# Reshaping a nanobody against a DUF1579 domain-containing protein

The nanobody covers a patch of this DUF1579 domain-containing protein where a short helix presents aromatic and aliphatic side chains, flanked by strands and charged loops.

Target sequence: MKNETLTDLDVLIGEWELELSGAWFLDSLDTTHHGRATFSWMDDAFVVMHSTMEGDPMWEMVFGRSDANEQLYVLYHDDRGVCRLFDVTFDDTTWEMSREDPDFHQRFLSDLEPDLIRGRWEASDDQGETWRKDFDLVFKRA

Starting nanobody: DVQLQASGGGSVQAGGSLRLSCVASQNVKYFKIIGWYRQVPGSQRERVALIAFGRTDYAGSVEGRFTISRDNAKNSIYLQMNNLKPEDSAVYYCRAFLYRDYWGQGTQVTVSS

Modelled complex:
Amino acid sequence: MKNETLTDLDVLIGEWELELSGAWFLDSLDTTHHGRATFSWMDDAFVVMHSTMEGDPMWEMVFGRSDANEQLYVLYHDDRGVCRLFDVTFDDTTWEMSREDPDFHQRFLSDLEPDLIRGRWEASDDQGETWRKDFDLVFKRA
Amino acid sequence: DVQLQASGGGSVQAGGSLRLSCVASQNVKYFKIIGWYRQVPGSQRERVALIAFGRTDYAGSVEGRFTISRDNAKNSIYLQMNNLKPEDSAVYYCRAFLYRDYWGQGTQVTVSS
Repeated sequence: MKNETLTDLDVLIGEWELELSGAWFLDSLDTTHHGRATFSWMDDAFVVMHSTMEGDPMWEMVFGRSDANEQLYVLYHDDRGVCRLFDVTFDDTTWEMSREDPDFHQRFLSDLEPDLIRGRWEASDDQGETWRKDFDLVFKRA
Repeated sequence: DVQLQASGGGSVQAGGSLRLSCVASQNVKYFKIIGWYRQVPGSQRERVALIAFGRTDYAGSVEGRFTISRDNAKNSIYLQMNNLKPEDSAVYYCRAFLYRDYWGQGTQVTVSS
């Protein structure tokens, strides 16, 4: 039986094509990079995302809940051994993730449709006083 | 934190070659965004070469003459510069982006006519 707290995430399950654009650190605003993401259930308890960009491993995520208050969290990890914990807000029209850690703050803000997610990643190097867009990220159902 | 140490600059006659090196304090295998930039006094720093997400991009002025590469075993990023021209004279900086920019200290390249 699937974890009832996470059943709203069923809409993410499946294969997605990724488009990354608008990255300030790439020095070209007209360049789009292409990737893939796969969301699936793990043990009926977690939703897991695996992703690649241009064939290279990218983001790995495990979505779960607090047993104290049912708050949604996602554990980000990657092949460098980096691990980050984000608070998750998810409903019919939005999927958002945020973290406020001592090294820097991050957030993902997106509009959700059944076959299209339009999002952006933002970061703050000054403890949330100012935010910069790092890139746009669009998911298109494969 | 990421530390980048650039070297390999020097003086060379036009038509010559140089190889710049940048040694990183973290495994360069995991740098998804790496590059070389250059700057002449009084100008903005400009991109010379960039590897991002498995793709390589060069400034038009150096394409065909310069090659960016990495060597995971030596934890290094390279810029091979061939057929150098006087307009290539600049301070060259290596760059890595992870969650923020990291820059090497620069290495001077001077190309004589």

All structures and outcomes here come from computational prediction rather than measurement, and real binding may differ. Numbering is sequential along each chain, not by an antibody scheme, and residues are the binder's unless marked as the target's.

Initially, I33 in CDR1 and F97 in CDR3 lie against the target's helical W24, F25 and L26, while F53 in CDR2 sits among target L20, L26, H33, M53 and M58. Each design modifies the working design, meaning the best so far.

## I33L/F97R

Problem: Is the I33L/F97R variant predicted to bind the target more strongly?

Solution: No, it appears to bind more weakly, and no reliable pose emerges. Arginine puts a charge where F97 meets target W24 and F25, but the reshaped side chain at 33 could also be responsible.

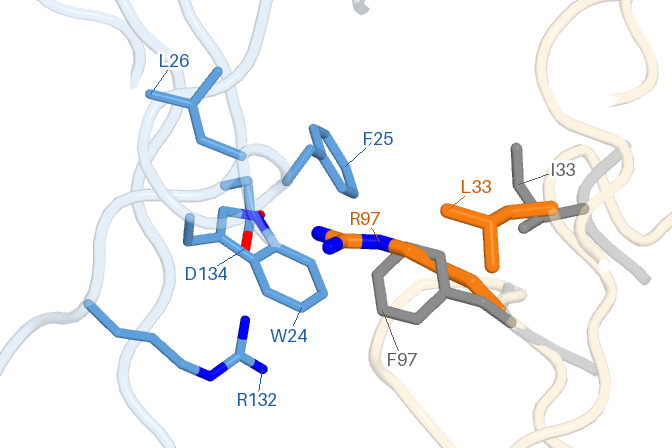
I33L/F97R near target W24, F25 and L26, with old side chains gray, new ones orange and target residues blue. These views use one predicted model apiece and draw its polar contacts as dashes; the description keeps to bonds found in a majority of the models.

## Y30R

Problem: Does Y30R make this nanobody a better binder?

Solution: No, it is predicted to be worse, and its placement is uncertain. Y30 in CDR1 rests against target R80, so arginine may bring like charges together.

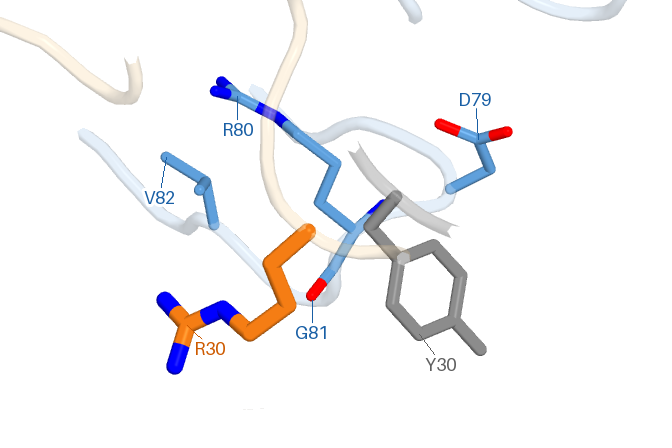
Y30R beside target D79, R80, G81 and V82.

## F53K/D101R

Problem: Could you tell me whether F53K/D101R improves affinity?

Solution: No, predicted affinity drops, with no dependable pose. Positive charges replace F53 in its largely hydrophobic site and CDR3's D101 against target W24. Burying lysine is plausibly costly, though neither substitution is tested alone.

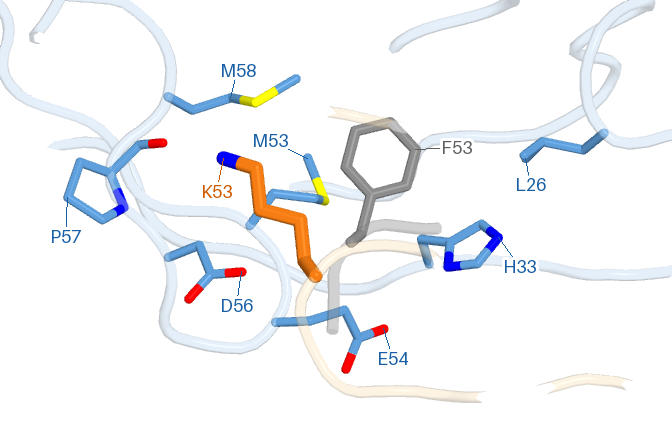
F53K laid onto the earlier pose, near target L26, H33 and M58.

## G54T/Y99R

Problem: Does G54T/Y99R leave binding better or worse than in the working design?

Solution: Worse, by prediction, and the binder cannot be placed reliably. Threonine adds bulk to CDR2 near target D56, while arginine removes the CDR3 ring lying against target F104. Either might hurt.

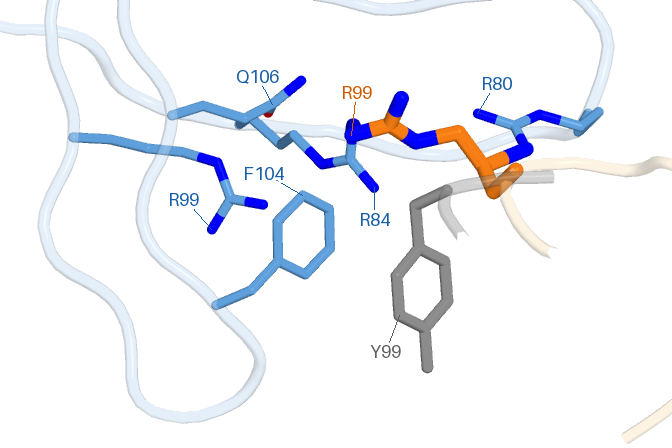
Y99R near target R80, R84 and F104.

## F97N

Problem: Is the F97N variant predicted to bind more strongly?

Solution: No, it appears weaker, with no trustworthy pose. A small, polar amide probably cannot replace phenylalanine's hydrophobic contact with target W24 and F25.

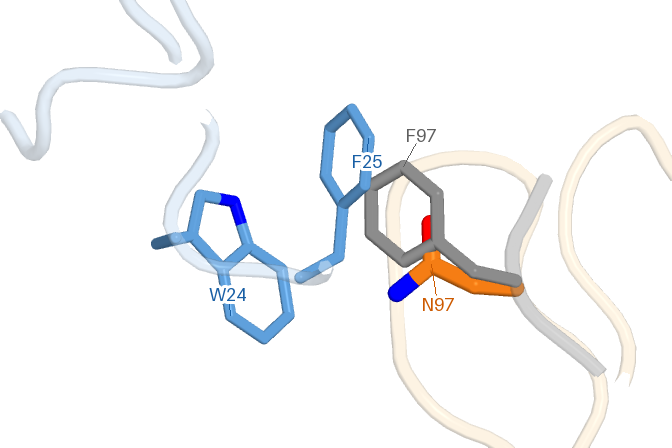
F97N beside target W24 and F25.

## Y30K/F53S/R95V/Y99F

Problem: Does Y30K/F53S/R95V/Y99F make a better binder?

Solution: No, the model suggests a worse one and leaves its pose unsettled. All three loops change, removing rings at 30 and 53, a hydroxyl at 99, and the arginine that hydrogen-bonds to the backbone of target F25. Their effects cannot be separated.

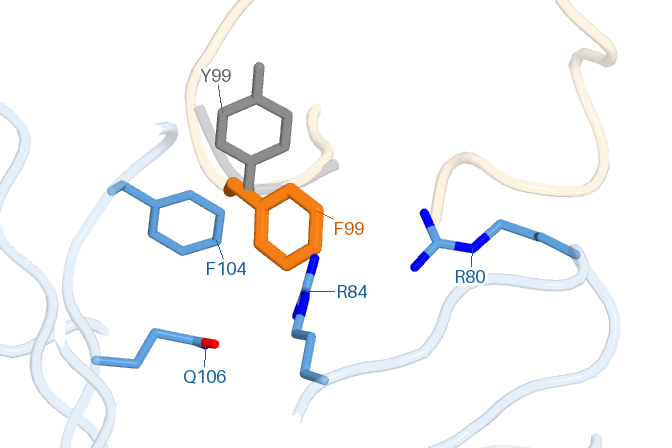
Y99F laid onto the earlier pose, near target R84 and F104.

## K29R/A52F/G54K/Y99H

Problem: Would you tell me whether K29R/A52F/G54K/Y99H improves affinity?

Solution: Yes, predicted affinity improves greatly, and this becomes the working design. Where K29 has no steady partner, R29 hydrogen-bonds to the backbone of target R80. In CDR2, two glancing contacts grow: F52 meets target F25, L26 and H33, and K54 lies along target D56 and forms a salt bridge with target D79.

H99 keeps tyrosine's contact with target F104 and its backbone bond to target R132, adding a hydrogen bond to target D125. Nearby, Y30 now meets target V82 and R100 reaches target D125. The added polar pairings probably help, but no single substitution can take the credit.

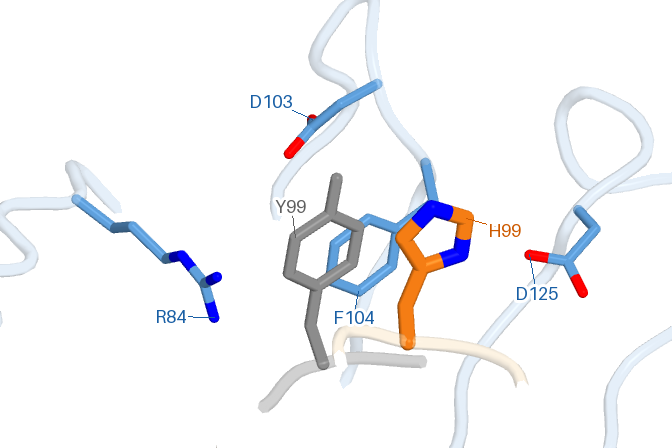
Y99H near target D103, F104 and D125.

## F31D

Problem: Does F31D leave binding better or worse than in the working design?

Solution: Worse, in the model. Both side chains at this CDR1 position only graze target R80, so the effect may be indirect. R29 loses its bond to that residue's backbone, although K32 gains a salt bridge with target D134.

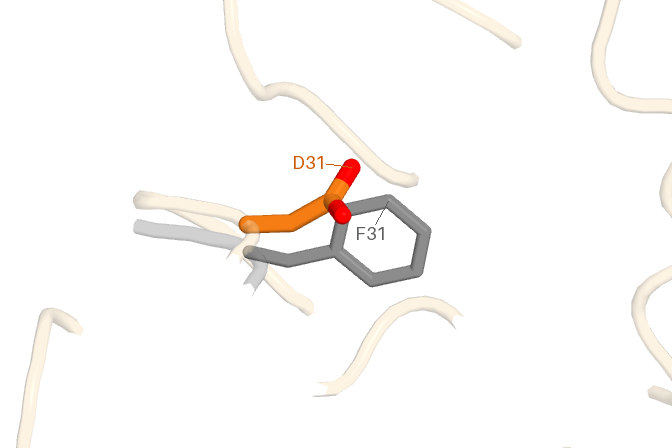
F31D, with no target residue close enough to draw.

## H99V

Problem: Is the H99V variant predicted to bind more strongly?

Solution: No, it appears to bind more weakly. Valine still touches target F104 and D125, but the hydrogen bonds to target D125 and R132 disappear. Packing alone seems insufficient here.

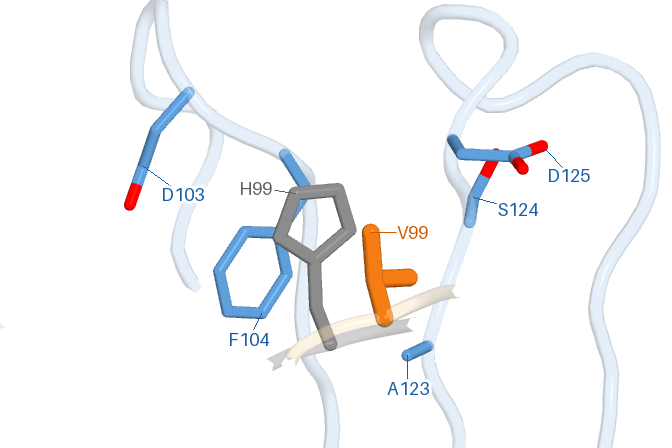
H99V beside target F104 and D125.

## R29Y/I33V/F52A/D101S

Problem: Does R29Y/I33V/F52A/D101S make a better binder?

Solution: No, it is predicted to be far worse, with no credible pose. The arginine bonding to target R80 goes, and three side chains touching the target helix shrink together. Which change matters is unclear.

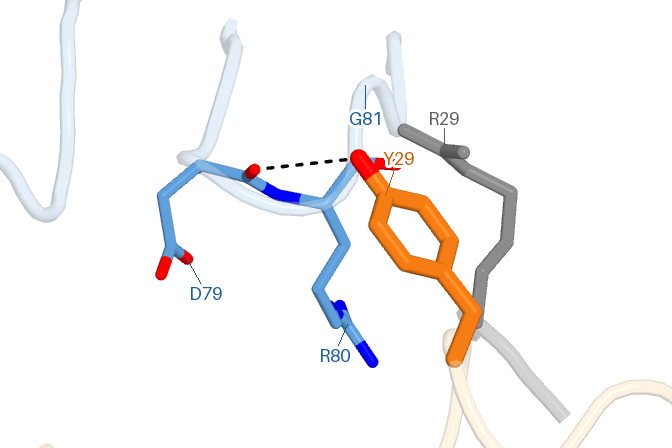
R29Y near target D79, R80 and G81.

## Y30R alongside R29

Problem: Can you tell me whether Y30R improves affinity in the current working design?

Solution: No, computed affinity drops. The backbone hydrogen bond to target R80 survives, but tyrosine's contact with target V82 is lost. A ring seems to suit that nonpolar neighbor better.

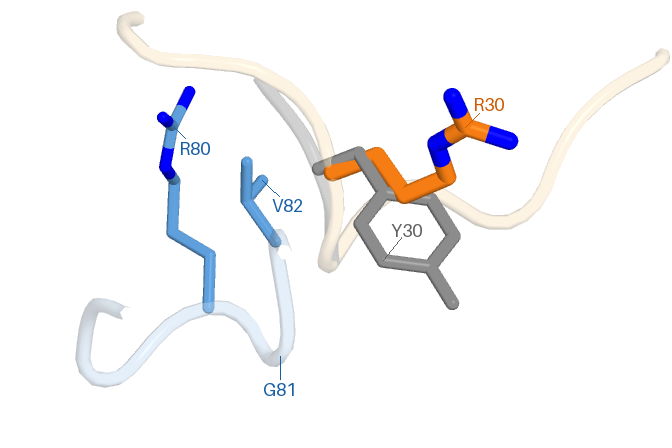
Y30R beside target R80, G81 and V82.

## Y30F/I33L/R55W/F97M

Problem: Does Y30F/I33L/R55W/F97M leave binding better or worse?

Solution: Neither; predicted binding looks about equal, so the working design stays. F30 retains target V82, L33 retains target F25 but not L26, and M97 still covers target W24 and F25. In CDR2, W55 trades a salt bridge with target E54 for contact with target H33. Hydrophobic replacements seem tolerated, though gains and losses could cancel.

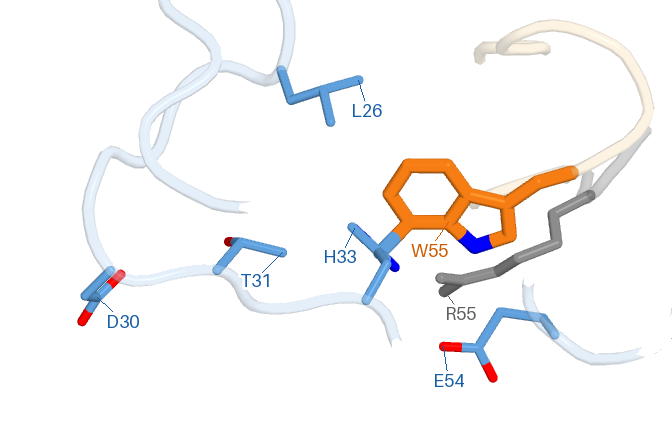
R55W near target H33 and E54.

## F31Y/R55K/D57G/D101E

Problem: Is the F31Y/R55K/D57G/D101E variant predicted to bind more strongly?

Solution: No, it appears far weaker. K55 preserves the salt bridge with target E54, but G57 in CDR2 nearly loses target L29, E101 leaves target W24, and Y31 has no steady partner. R29, Y30 and F53 also shed contacts, suggesting a widespread disturbance.

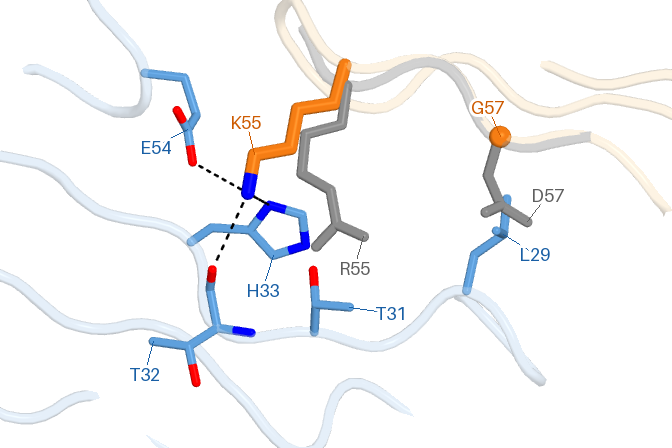
R55K/D57G near target L29, H33 and E54, with the old binder laid onto the new pose.

## R29D

Problem: Does R29D make a better binder?

Solution: No, a worse one is predicted. Aspartate only brushes target R80, and R100 loses a salt bridge with target D125. An acid might seem suited to a target arginine, but R29 bonds to its backbone, which probably calls for a long hydrogen-bond donor.

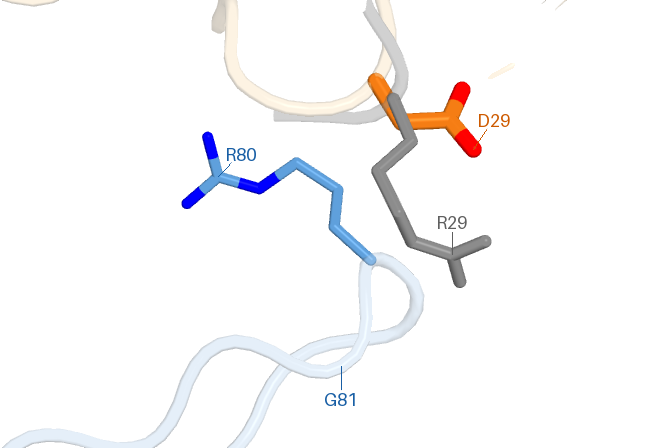
R29D beside target R80 and G81.

## K32V/I33V

Problem: Could you say whether K32V/I33V improves affinity?

Solution: Yes, modelled affinity improves, and both substitutions are carried forward. K32 only skims target R80, D134 and F135, whereas V32 settles against target F25. V33 keeps target F25 while releasing target L26, and framework R47 gains a salt bridge with target D27. Two compact nonpolar groups may fit that phenylalanine better, though their contributions are not separated.

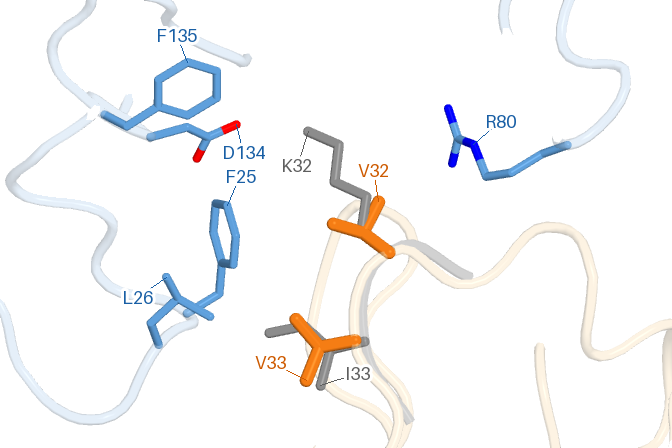
K32V/I33V near target F25, L26 and F135.

## F97D

Problem: Does F97D leave binding better or worse than in the working design?

Solution: Worse, according to the prediction. Aspartate still touches target W24 and F25, but shielding its charge from water is probably costly. Framework Y37 and R47 also lose contacts with target D27.

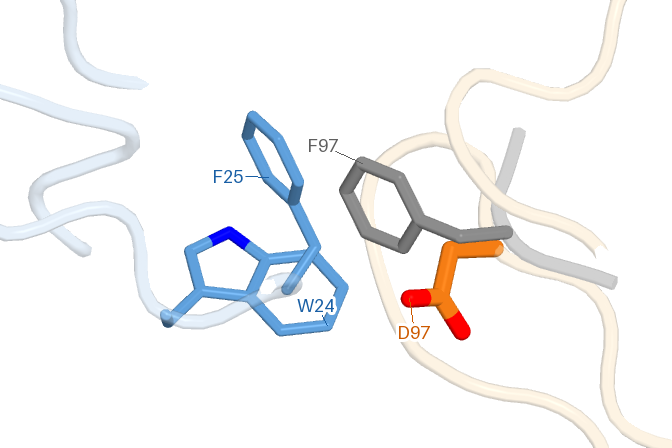
F97D beside target W24 and F25.

## F52A

Problem: Is the F52A variant predicted to bind more strongly?

Solution: Yes, it appears stronger and becomes the working design. Restoring alanine gives up packing against target F25, L26 and H33, but F53 now reaches target L26 while leaving target M53. R47 exchanges its salt bridge with target D27 for a hydrogen bond to target S28. The smaller residue may let its neighbors seat better, so even a substitution from a successful group can be worth reversing.

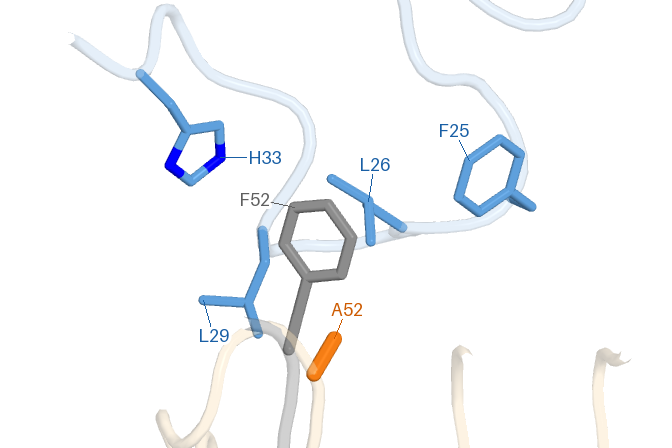
F52A near target F25, L26, L29 and H33.

## F53Y/R95S

Problem: Does F53Y/R95S make a better binder?

Solution: No, it is expected to be far worse, and no convincing pose remains. Tyrosine adds a hydroxyl among target L20, L26, H33 and M58, while serine likely cannot reach the backbone of target F25 as R95 does. Either could explain the loss.

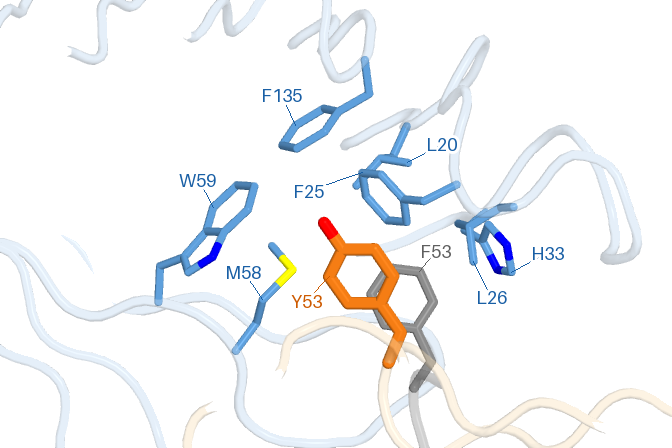
F53Y among target L20, L26, H33 and M58.

## K29R/K32V/I33V/G54K/Y99H and what the target wants

The best design overall carries these substitutions and is predicted to bind far better than the start.

Final sequence: DVQLQASGGGSVQAGGSLRLSCVASQNVRYFVVIGWYRQVPGSQRERVALIAFKRTDYAGSVEGRFTISRDNAKNSIYLQMNNLKPEDSAVYYCRAFLHRDYWGQGTQVTVSS

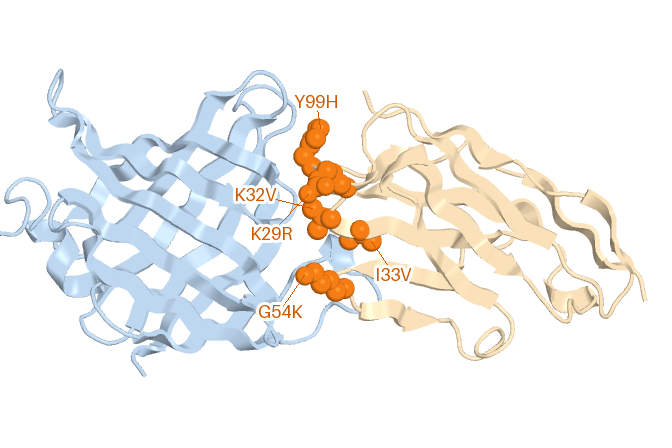
The final complex, with the target pale blue, the binder pale orange and side chains that differ from the start as orange spheres.

The predictions favor a hydrophobic center: compact valines at 32 and 33 against target F25, phenylalanine at 53 beside a small residue at 52, and a sizeable nonpolar side chain at 97 over target W24 and F25. An aromatic ring at 30 suits target V82.

Around that center, they favor specific polar partners: R29 and R95 for the backbones of target R80 and F25, K54 for target D79, H99 for target D125, and D57 for target S28. Support for 54, 57 and 95 comes only from combined substitutions. They disfavor polar or charged groups at 97, arginine at 30, aspartate at 29 or 31, and giving up the hydrogen bonds at 99.